# Mutating a minibinder against fumarylacetoacetate hydrolase

The target is fumarylacetoacetate hydrolase from Frankiaceae.

Target sequence: MLLGRALMGDTSCFGEVVDDRFHLLSGGMLEGYRRVGRSLPLADLVLGAPLTGVRLIAVMGGFLEPGTSRPPGIQPMWVPKACGFVGGDRAQIRVPAALTGAVQMEAELAVVVGRPLRGASPAEAAEAIFGWTVFNDVTAAEYVAPGLWATAKSIDGFASWGPWIRRDLTERRVLEGLAITGTLNGSKVQAGNTRYFRFAPSEILSHISHRISLFPGDVVTLGTPPPAVDAAAGDHMVCEVEEVGVLTNQLLAAGSEE

Starting binder, the first baseline: SKLYQELSRLNKKLQFGYLTDDDLKKFQEVVAEIRKQLADDPEYKAFLKENPEAATDGETKEEQKKILMANAVFMLAKRSREVSRARRQ

Modelled complex:
């Protein structure tokens, strides 16, 4: 079950993607929905971020290095990703003129929260998972080295996610392993696998819920397989997660359009 | 590129609290090699003038990590700007 949001000029509509069709829904993805008996060819549509106005949280260091195991007693590191503009599939990402350093693409699996979580166990958090999505966690490299992670990630347009939320994957399937691929201008530049997650998604949600409440629609992006990859103006970025989807973005120069 | 990828990786491990003793040794080696490449660089000379402890090795592991991070911050920021300028041309 794939749930998406199709852009329709100034508005959008929710739909279920089945094969090459987008079946229109009434209601809300999180609150309850019904098919309205109408469908559109998927190829004719542009899919935005599946939800709007939701919080985004980014996890750092989410992958084990090859041949290593998780040391005991470490905890997930996470920051808010406070972007005023959030894109979906095919969104163009404009580099602010204020940035002087490299901009990095980061292909990630993200999890969408479906129920409120406060001080939750990992088991409770696993049951609260609404679904899974692809996330391009674009990062301003000039803030990474000094450890200013929230600043590095909280830039307008530096979050794109979608093209849909997949609801019928279990956490068990994710932990068995899904390939994550980053492609830049047709060349594969990131290759990883979710079997090498340092923390299970439910562990991450549980940990975060003991610090801040999580609410339906919150998106937690689970980290990128190293290395981070520099992108340049004009580059086409493709983020893919096996059995989840493919997300495409183009990086644009800071420019006169502003 | 290989040195700066290692520098970035090790600096992230330092920030995340995952830096092992072997990583610390590798971090020192990577910084020393980049220092050789930047020996005549006017920006690096200015950085060391403003931050004289960054030219030292440090006595404790905590001091060593601070010195390595200070150098990594400068080196990665300079590299990031150079890469960004080259790609915009």
């Amino acid at each position: 079950m794939l749930l998406g949001r199709a852009l329709m000029g100034d508005t959008s509509c929710f739909g279920e993607v089945v094969d090459d069709r987008f079946h229109l829904l009434s209601g809300g993805m999180l609150e309850g929905y019904r098919r309205v008996g109408r469908s559109l060819p998927l190829a004719d549509l542009v899919l935005g971020a599946p939800l709007t106005g939701v919080r985004l949280i980014a996890v750092m260091g989410g992958f084990l290095e090859p041949g290593t195991s998780r040391p005991p007693g470490i905890q997930p590191m996470w920051v808010p990703k406070a972007c005023g503009f959030v894109g979906g599939d095919r969104a163009q990402i404009r580099v602010p003129a204020a940035l002087t350093g490299a901009v990095q693409m980061e292909a990630e699996l993200a999890v969408v929260v479906g129920r409120p979580l406060r001080g939750a166990s990992p088991a409770e958090a696993a049951e609260a998972i609404f679904g899974w999505t692809v996330f391009n966690d674009v990062t301003a490299a000039e803030y990474v080295a000094p450890g200013l992670w929230a600043t590095a990630k909280s830039i307008d347009g530096f979050a794109s996610w979608g093209p849909w939320i997949r609801r019928d994957l279990t956490e068990r399937r994710v932990l068995e392993g899904l390939a994550i691929t980053g492609t830049l201008n047709g060349s594969k530049v990131q290759a990883g696998n979710t079997r090498y997650f340092r923390f299970a998604p439910s562990e991450i949600l549980s940990h975060i819920s003991h610090r801040i409440s999580l609410f339906p629609g919150d998106v937690v992006t689970l980290g990128t397989p190293p290395p981070a990859v520099d992108a340049a103006a004009g580059d086409h970025m493709v983020c893919e997660v096996e059995e989840v989807g493919v997300l495409t973005n183009q990086l644009l120069a800071a420019g006169s359009e502003e | 590129s290989k040195l700066y990828q290692e520098l970035s990786r090790l600096n992230k491990k330092l920030q995340f609290g995952y830096l092992t003793d072997d990583d610390l040794k590798k971090f020192q080696e990577v910084v020393a090699e980049i220092r050789k490449q930047l020996a005549d660089d006017p920006e690096y000379k200015a950085f060391l003038k403003e931050n004289p402890e960054a030219a030292t090795d440090g006595e404790t592991k905590e001091e060593q990590k601070k010195i390595l991070m200070a150098n990594a911050v400068f080196m990665l920021a300079k590299r990031s700007r150079e890469v960004s300028r080259a790609r915009r041309q």

All structures and binding effects here are predicted by computation, not measured.

## Step 1: Serine in place of Lys13, tryptophan in place of Arg87

Binder Lys13 forms a salt bridge with target Glu65, while Arg87 contacts target Asp230, Ala232 and Asp235. True or false: these mutations weaken binding.

Prediction: False; binding barely shifts, and the baseline stays. Ser13 loses the bridge, and Trp87 lies against target Val95, Ala232 and Ala233. New packing may offset the lost charge pairing.

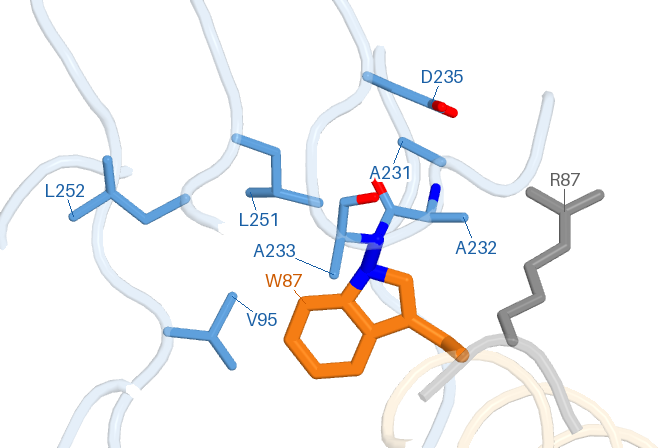
Tryptophan (orange) in place of Arg87 (gray), with target residues including Val95, Ala232 and Asp235 in blue. Each close-up shows one of several predicted models, with close polar atoms joined by dashes; the text goes by what most predictions agree on, which may be fewer bonds.

## Step 2: Lysine in place of Arg9, methionine in place of Gln15, tyrosine in place of Phe16

In the binder's first helix, Arg9 pairs with target Glu65, Gln15 hydrogen-bonds to target Val144, Ala145 and Trp149, and Phe16 nestles among target Met60, Gly61, Met77 and Trp149. Which tag fits this variant: better, worse or tie?

Prediction: Worse. Lys9 and Tyr16 keep the old contacts, but Met15 merely rests against target Trp149. The missing hydrogen bonds are the likeliest cause.

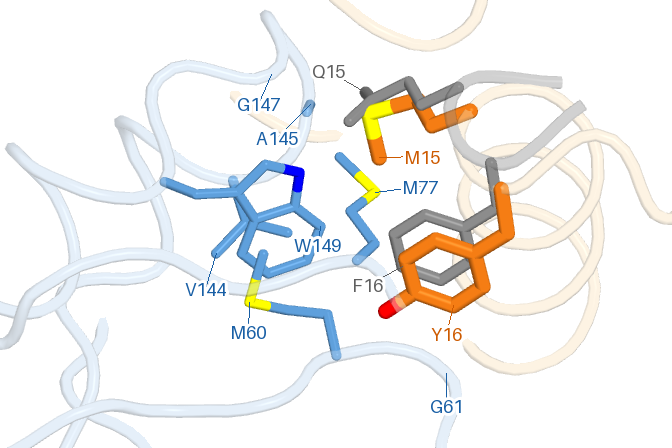
Tyrosine in place of Phe16 and methionine in place of Gln15, near target Met77 and Trp149.

## Step 3: Glutamate in place of Lys36, phenylalanine in place of Met69, alanine in place of Ser84

Binder Lys36 has no lasting target contact. In the fourth helix, Met69 touches target Pro146 and Ser84 touches target Gly101. What do these mutations do to the strength of the complex?

Prediction: They strengthen it, and all three enter the baseline. Their partners are unchanged, while binder Tyr18 gains a hydrogen bond to target Arg198. An aromatic ring may suit the proline, but no mutation can be singled out.

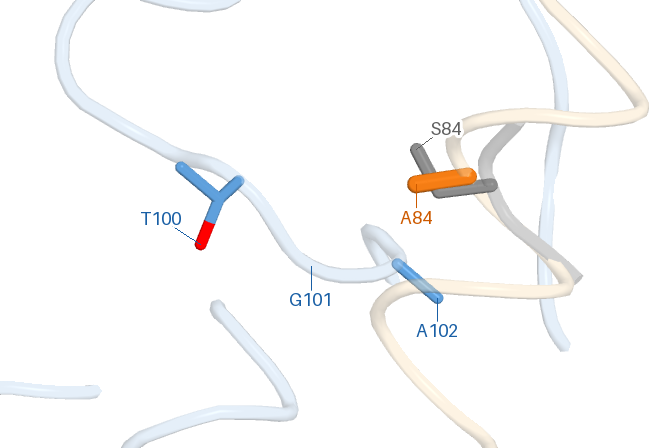
Alanine in place of Ser84, near target Thr100, Gly101 and Ala102.

## Step 4: Isoleucine in place of Tyr18, alanine in place of Val30

Tyr18, in a binder loop, touches target Ile74 and Arg198; Val30 has no steady partner. Are these mutations good or bad for binding?

Prediction: Neither, so the baseline stays. Ile18 keeps only target Ile74, and the contacts do not explain why this costs so little.

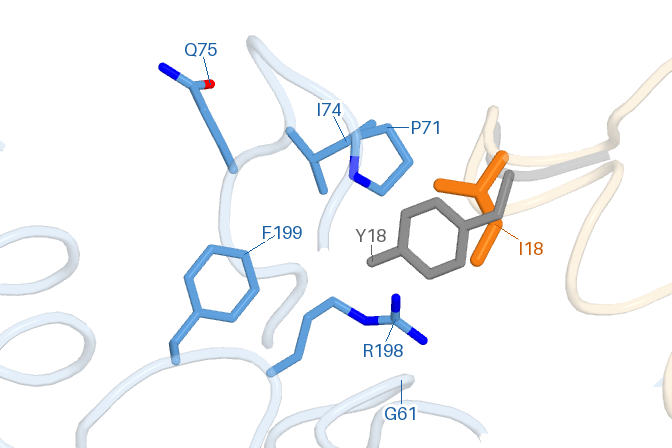
Isoleucine in place of Tyr18, near target Ile74 and Arg198.

## Step 5: Alanine in place of Asn11, glycine in place of Lys13, leucine in place of Val73

Binder Asn11 hydrogen-bonds to the backbone of target Ala145, Lys13 pairs with target Glu65, and Val73 touches target Ala145 and Pro146. How does this variant bind compared with the baseline?

Prediction: Far more weakly, with no reliable placement on the target. A lost hydrogen bond, a helix loosened by glycine or crowding by leucine could each contribute.

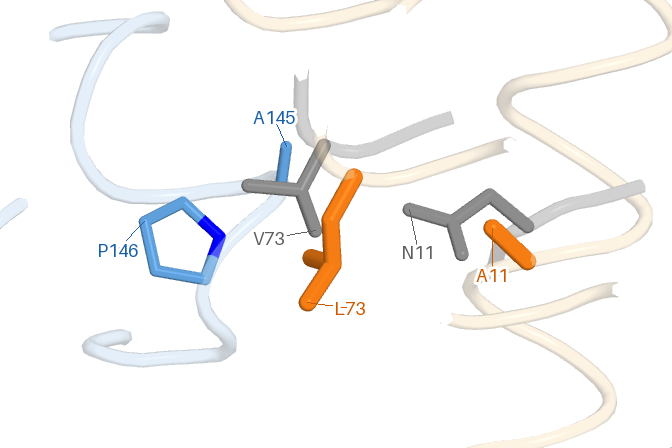
Leucine in place of Val73 and alanine in place of Asn11, near target Ala145 and Pro146.

## Step 6: Valine in place of Lys13, leucine in place of Phe16, lysine in place of Arg81

Binder Lys13 pairs with target Glu65, Phe16 covers the target's Met60 patch, and Arg81 touches target Thr100. Do these mutations improve affinity?

Prediction: No, affinity drops. Val13 loses the salt bridge, Leu16 misses target Gly61, and Lys81 only grazes target Thr100. These losses probably add up.

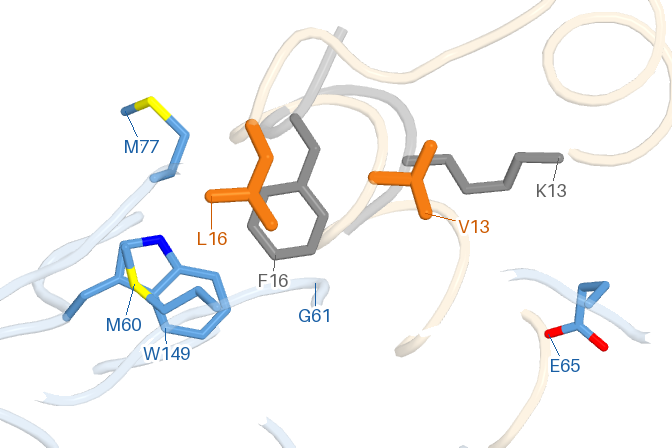
Leucine in place of Phe16 and valine in place of Lys13, near target Met60 and Glu65.

## Step 7: Tyrosine in place of Arg9, valine in place of Ser80

Binder Arg9 pairs with target Glu65, and Ser80 hydrogen-bonds to the backbone of target Ala102. True or false: these mutations weaken binding.

Prediction: True. Tyr9 trades the salt bridge for a hydrogen bond and packing. Val80 touches target Gly101, Ala102, Ala141 and Glu142 without hydrogen bonding. Added packing apparently cannot replace the polar links.

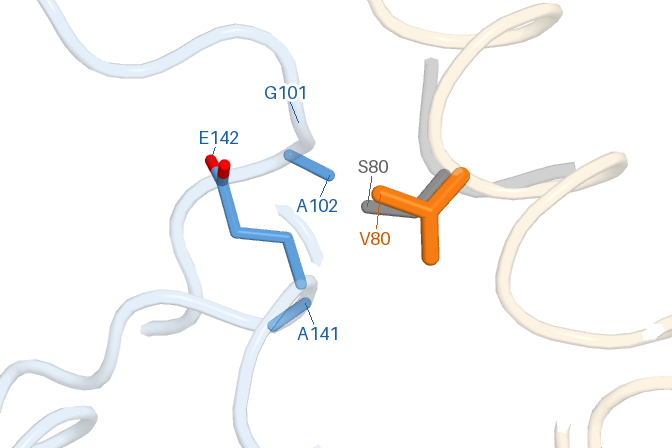
Valine in place of Ser80, near target Ala102 and Glu142.

## Step 8: Threonine in place of Val73, glutamate in place of Arg81

Binder Val73 touches target Ala145 and Pro146, and Arg81 touches target Thr100. Is this variant better, worse or tied?

Prediction: Worse. Thr73 keeps only target Pro146, and Glu81 still reaches target Thr100. A hydroxyl beside nonpolar residues, or the reversed charge, may be responsible.

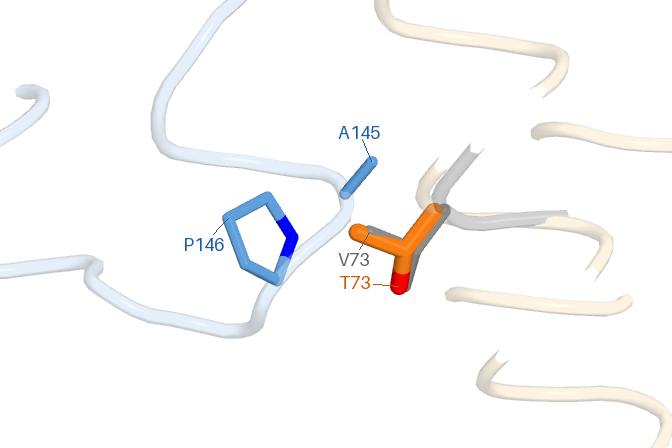
Threonine in place of Val73, near target Ala145 and Pro146.

## Step 9: Glycine in place of Gln15, glutamate in place of Phe16, leucine in place of Val83

Binder Gln15 and Phe16 engage target Trp149 and its surroundings, while Val83 touches target Asp230. What happens to the strength of the complex?

Prediction: It falls sharply, and no dependable bound structure emerges. Removing glutamine's hydrogen bonds while pushing a charge into a hydrophobic patch is the probable reason.

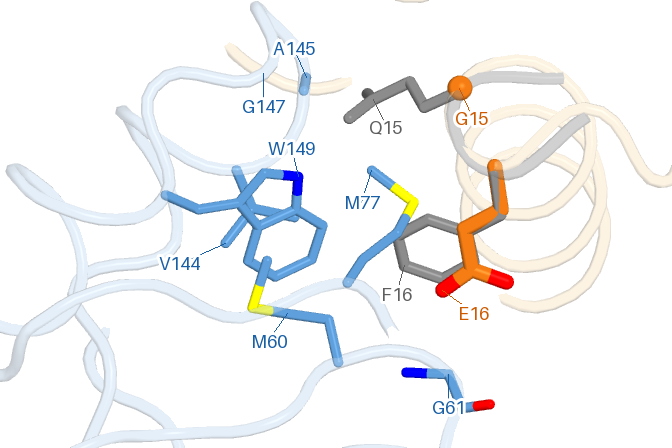
Glutamate in place of Phe16 and glycine in place of Gln15, overlaid on the baseline pose near target Met77 and Trp149.

## Step 10: Methionine in place of Ala72, leucine in place of Ala84, tyrosine in place of Arg87

Binder Ala72 grazes target Ala145, Ala84 meets target Gly101, and Arg87 contacts target Asp230 and Ala232. Good or bad for binding?

Prediction: Very bad, leaving the binder's position uncertain. Larger side chains may not fit where the alanines face the target.

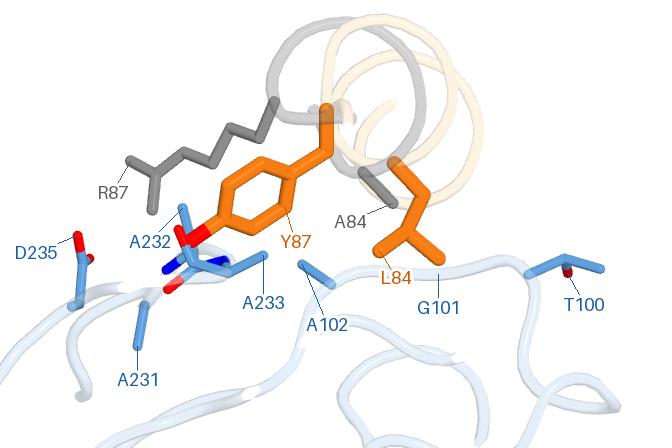
Tyrosine in place of Arg87 and leucine in place of Ala84, overlaid on the baseline pose near target Gly101 and Ala232.

## Step 11: Alanine in place of Leu68, isoleucine in place of Ala77

Both residues sit in the binder's fourth helix without lasting target contacts. How does this variant bind compared with the baseline?

Prediction: More tightly, and both mutations are kept. Ile77 brushes target Glu142, Ala145 and Pro146, and binder Arg81 gains a hydrogen bond to target Thr100. The helix may sit more snugly, though either mutation could be responsible.

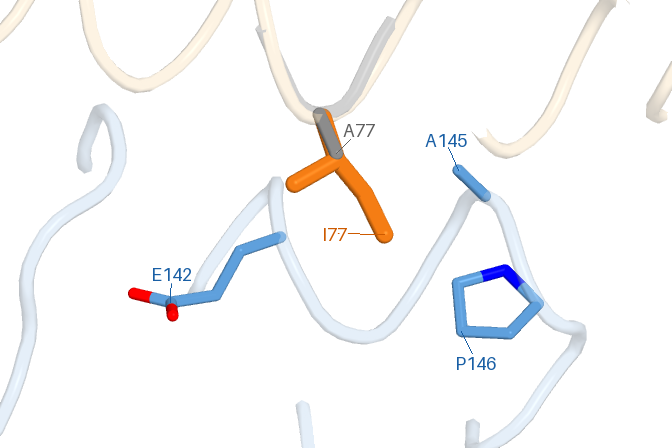
Isoleucine in place of Ala77, near target Glu142, Ala145 and Pro146.

## Step 12: Tryptophan in place of Tyr18, glutamine in place of Arg87

Binder Tyr18 contacts target Ile74 and Arg198, and Arg87 contacts target Asp230 and Ala232. Can you tell whether affinity improves?

Prediction: Yes, it improves, and both mutations join the baseline. Trp18 loses tyrosine's hydrogen bond but also reaches target Gly61 and Met77, while Gln87 keeps only target Ala232. The larger ring plausibly helps by covering more nonpolar surface.

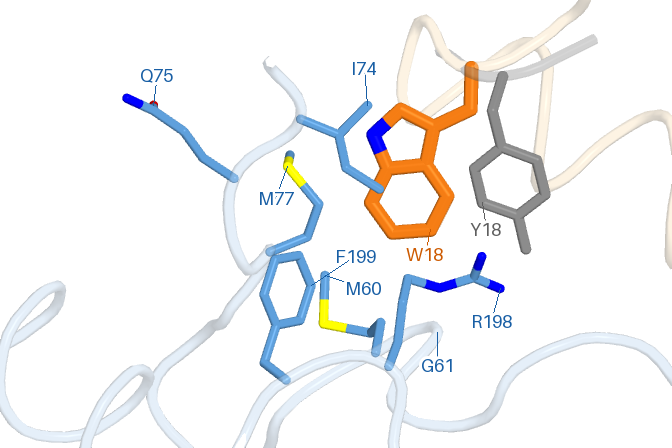
Tryptophan in place of Tyr18, near target Ile74, Met77 and Arg198.

## Step 13: Serine in place of Asn11, valine in place of Phe16

Binder Asn11 hydrogen-bonds to target Ala145, and Phe16 rests against target Met60, Met77 and Trp149. True or false: these mutations weaken binding.

Prediction: True, and greatly; no trustworthy arrangement is found. Both shorter side chains may fail to reach their partners.

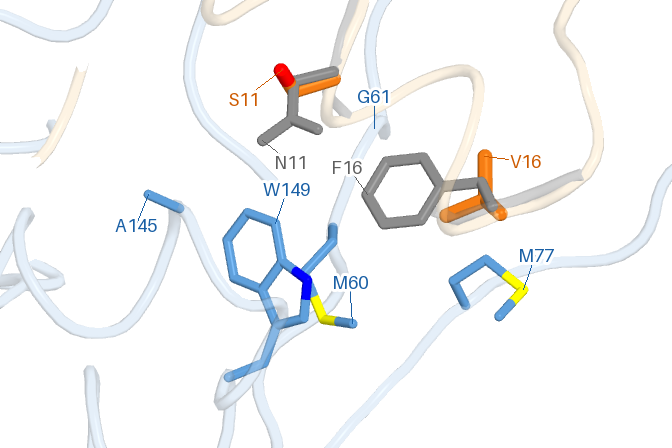
Valine in place of Phe16 and serine in place of Asn11, overlaid on the baseline pose near target Met77 and Ala145.

## Step 14: Histidine in place of Gln15, aspartate in place of Phe69

Binder Gln15 hydrogen-bonds to target Val144, Ala145 and Trp149, and Phe69 covers target Pro146. Better, worse or tie?

Prediction: Worse. His15 touches target Pro146 and Gly147 but hydrogen-bonds only to target Ala145, and Asp69 loses contact. Both losses may matter.

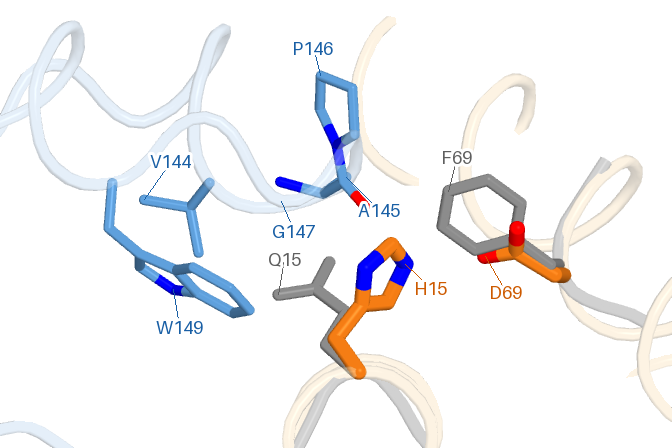
Histidine in place of Gln15 and aspartate in place of Phe69, near target Ala145 and Pro146.

## Step 15: Proline in place of Lys13, lysine in place of Arg81

Binder Lys13 pairs with target Glu65, and Arg81 hydrogen-bonds to target Thr100. What do these mutations do to the complex?

Prediction: They weaken it severely, leaving no credible binding geometry. Proline probably disrupts the first helix, though Lys81 may contribute.

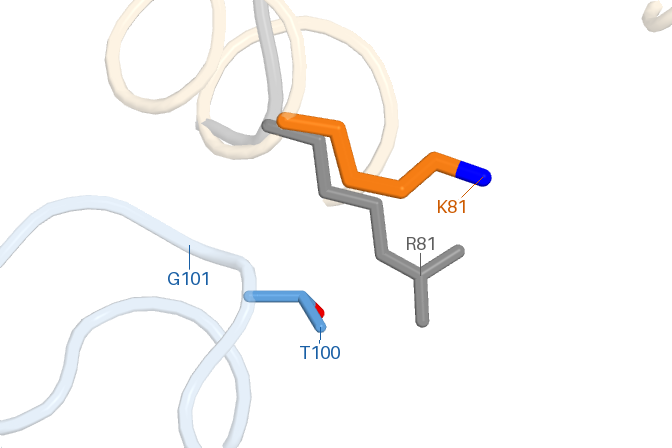
Lysine in place of Arg81, overlaid on the baseline pose near target Thr100 and Gly101.

## What the target wants

The best design comes from step 12 and is predicted to bind far better than the start. It carries Trp18, Glu36, Ala68, Phe69, Ile77, Ala84 and Gln87.

Final sequence: SKLYQELSRLNKKLQFGWLTDDDLKKFQEVVAEIREQLADDPEYKAFLKENPEAATDGETKEEQKKIAFANAVFMLIKRSREVARAQRQ

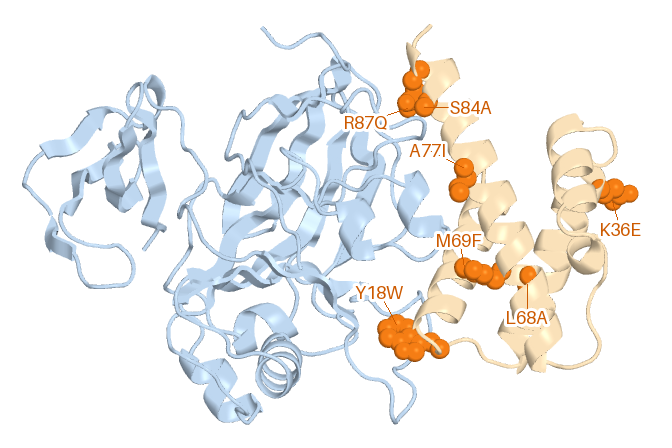
The final complex, with the target pale blue, the binder pale orange and mutated side chains as orange spheres.

In and just after the binder's first helix, the predictions favor the amides Asn11 and Gln15 for hydrogen bonds around target Ala145, and the aromatics Phe16 and Trp18 for the patch around target Met77. Positive Arg9 and Lys13 complement target Glu65, although Lys13 appears replaceable in at least one combination.

Along the fourth helix, they favor nonpolar Phe69, Val73 and Ile77 near target Pro146, small Ser80 and Ala84 against target Ala102 and Gly101, and Arg81 beside target Thr100. Binder position 87 seems more tolerant.

The predictions disfavor variants that shrink or charge Phe16, replace the amides, put glycine or proline in the first helix, make position 69 or 73 polar, or add bulk at 72, 80 or 84. Because every step combines mutations, these individual preferences remain inferences.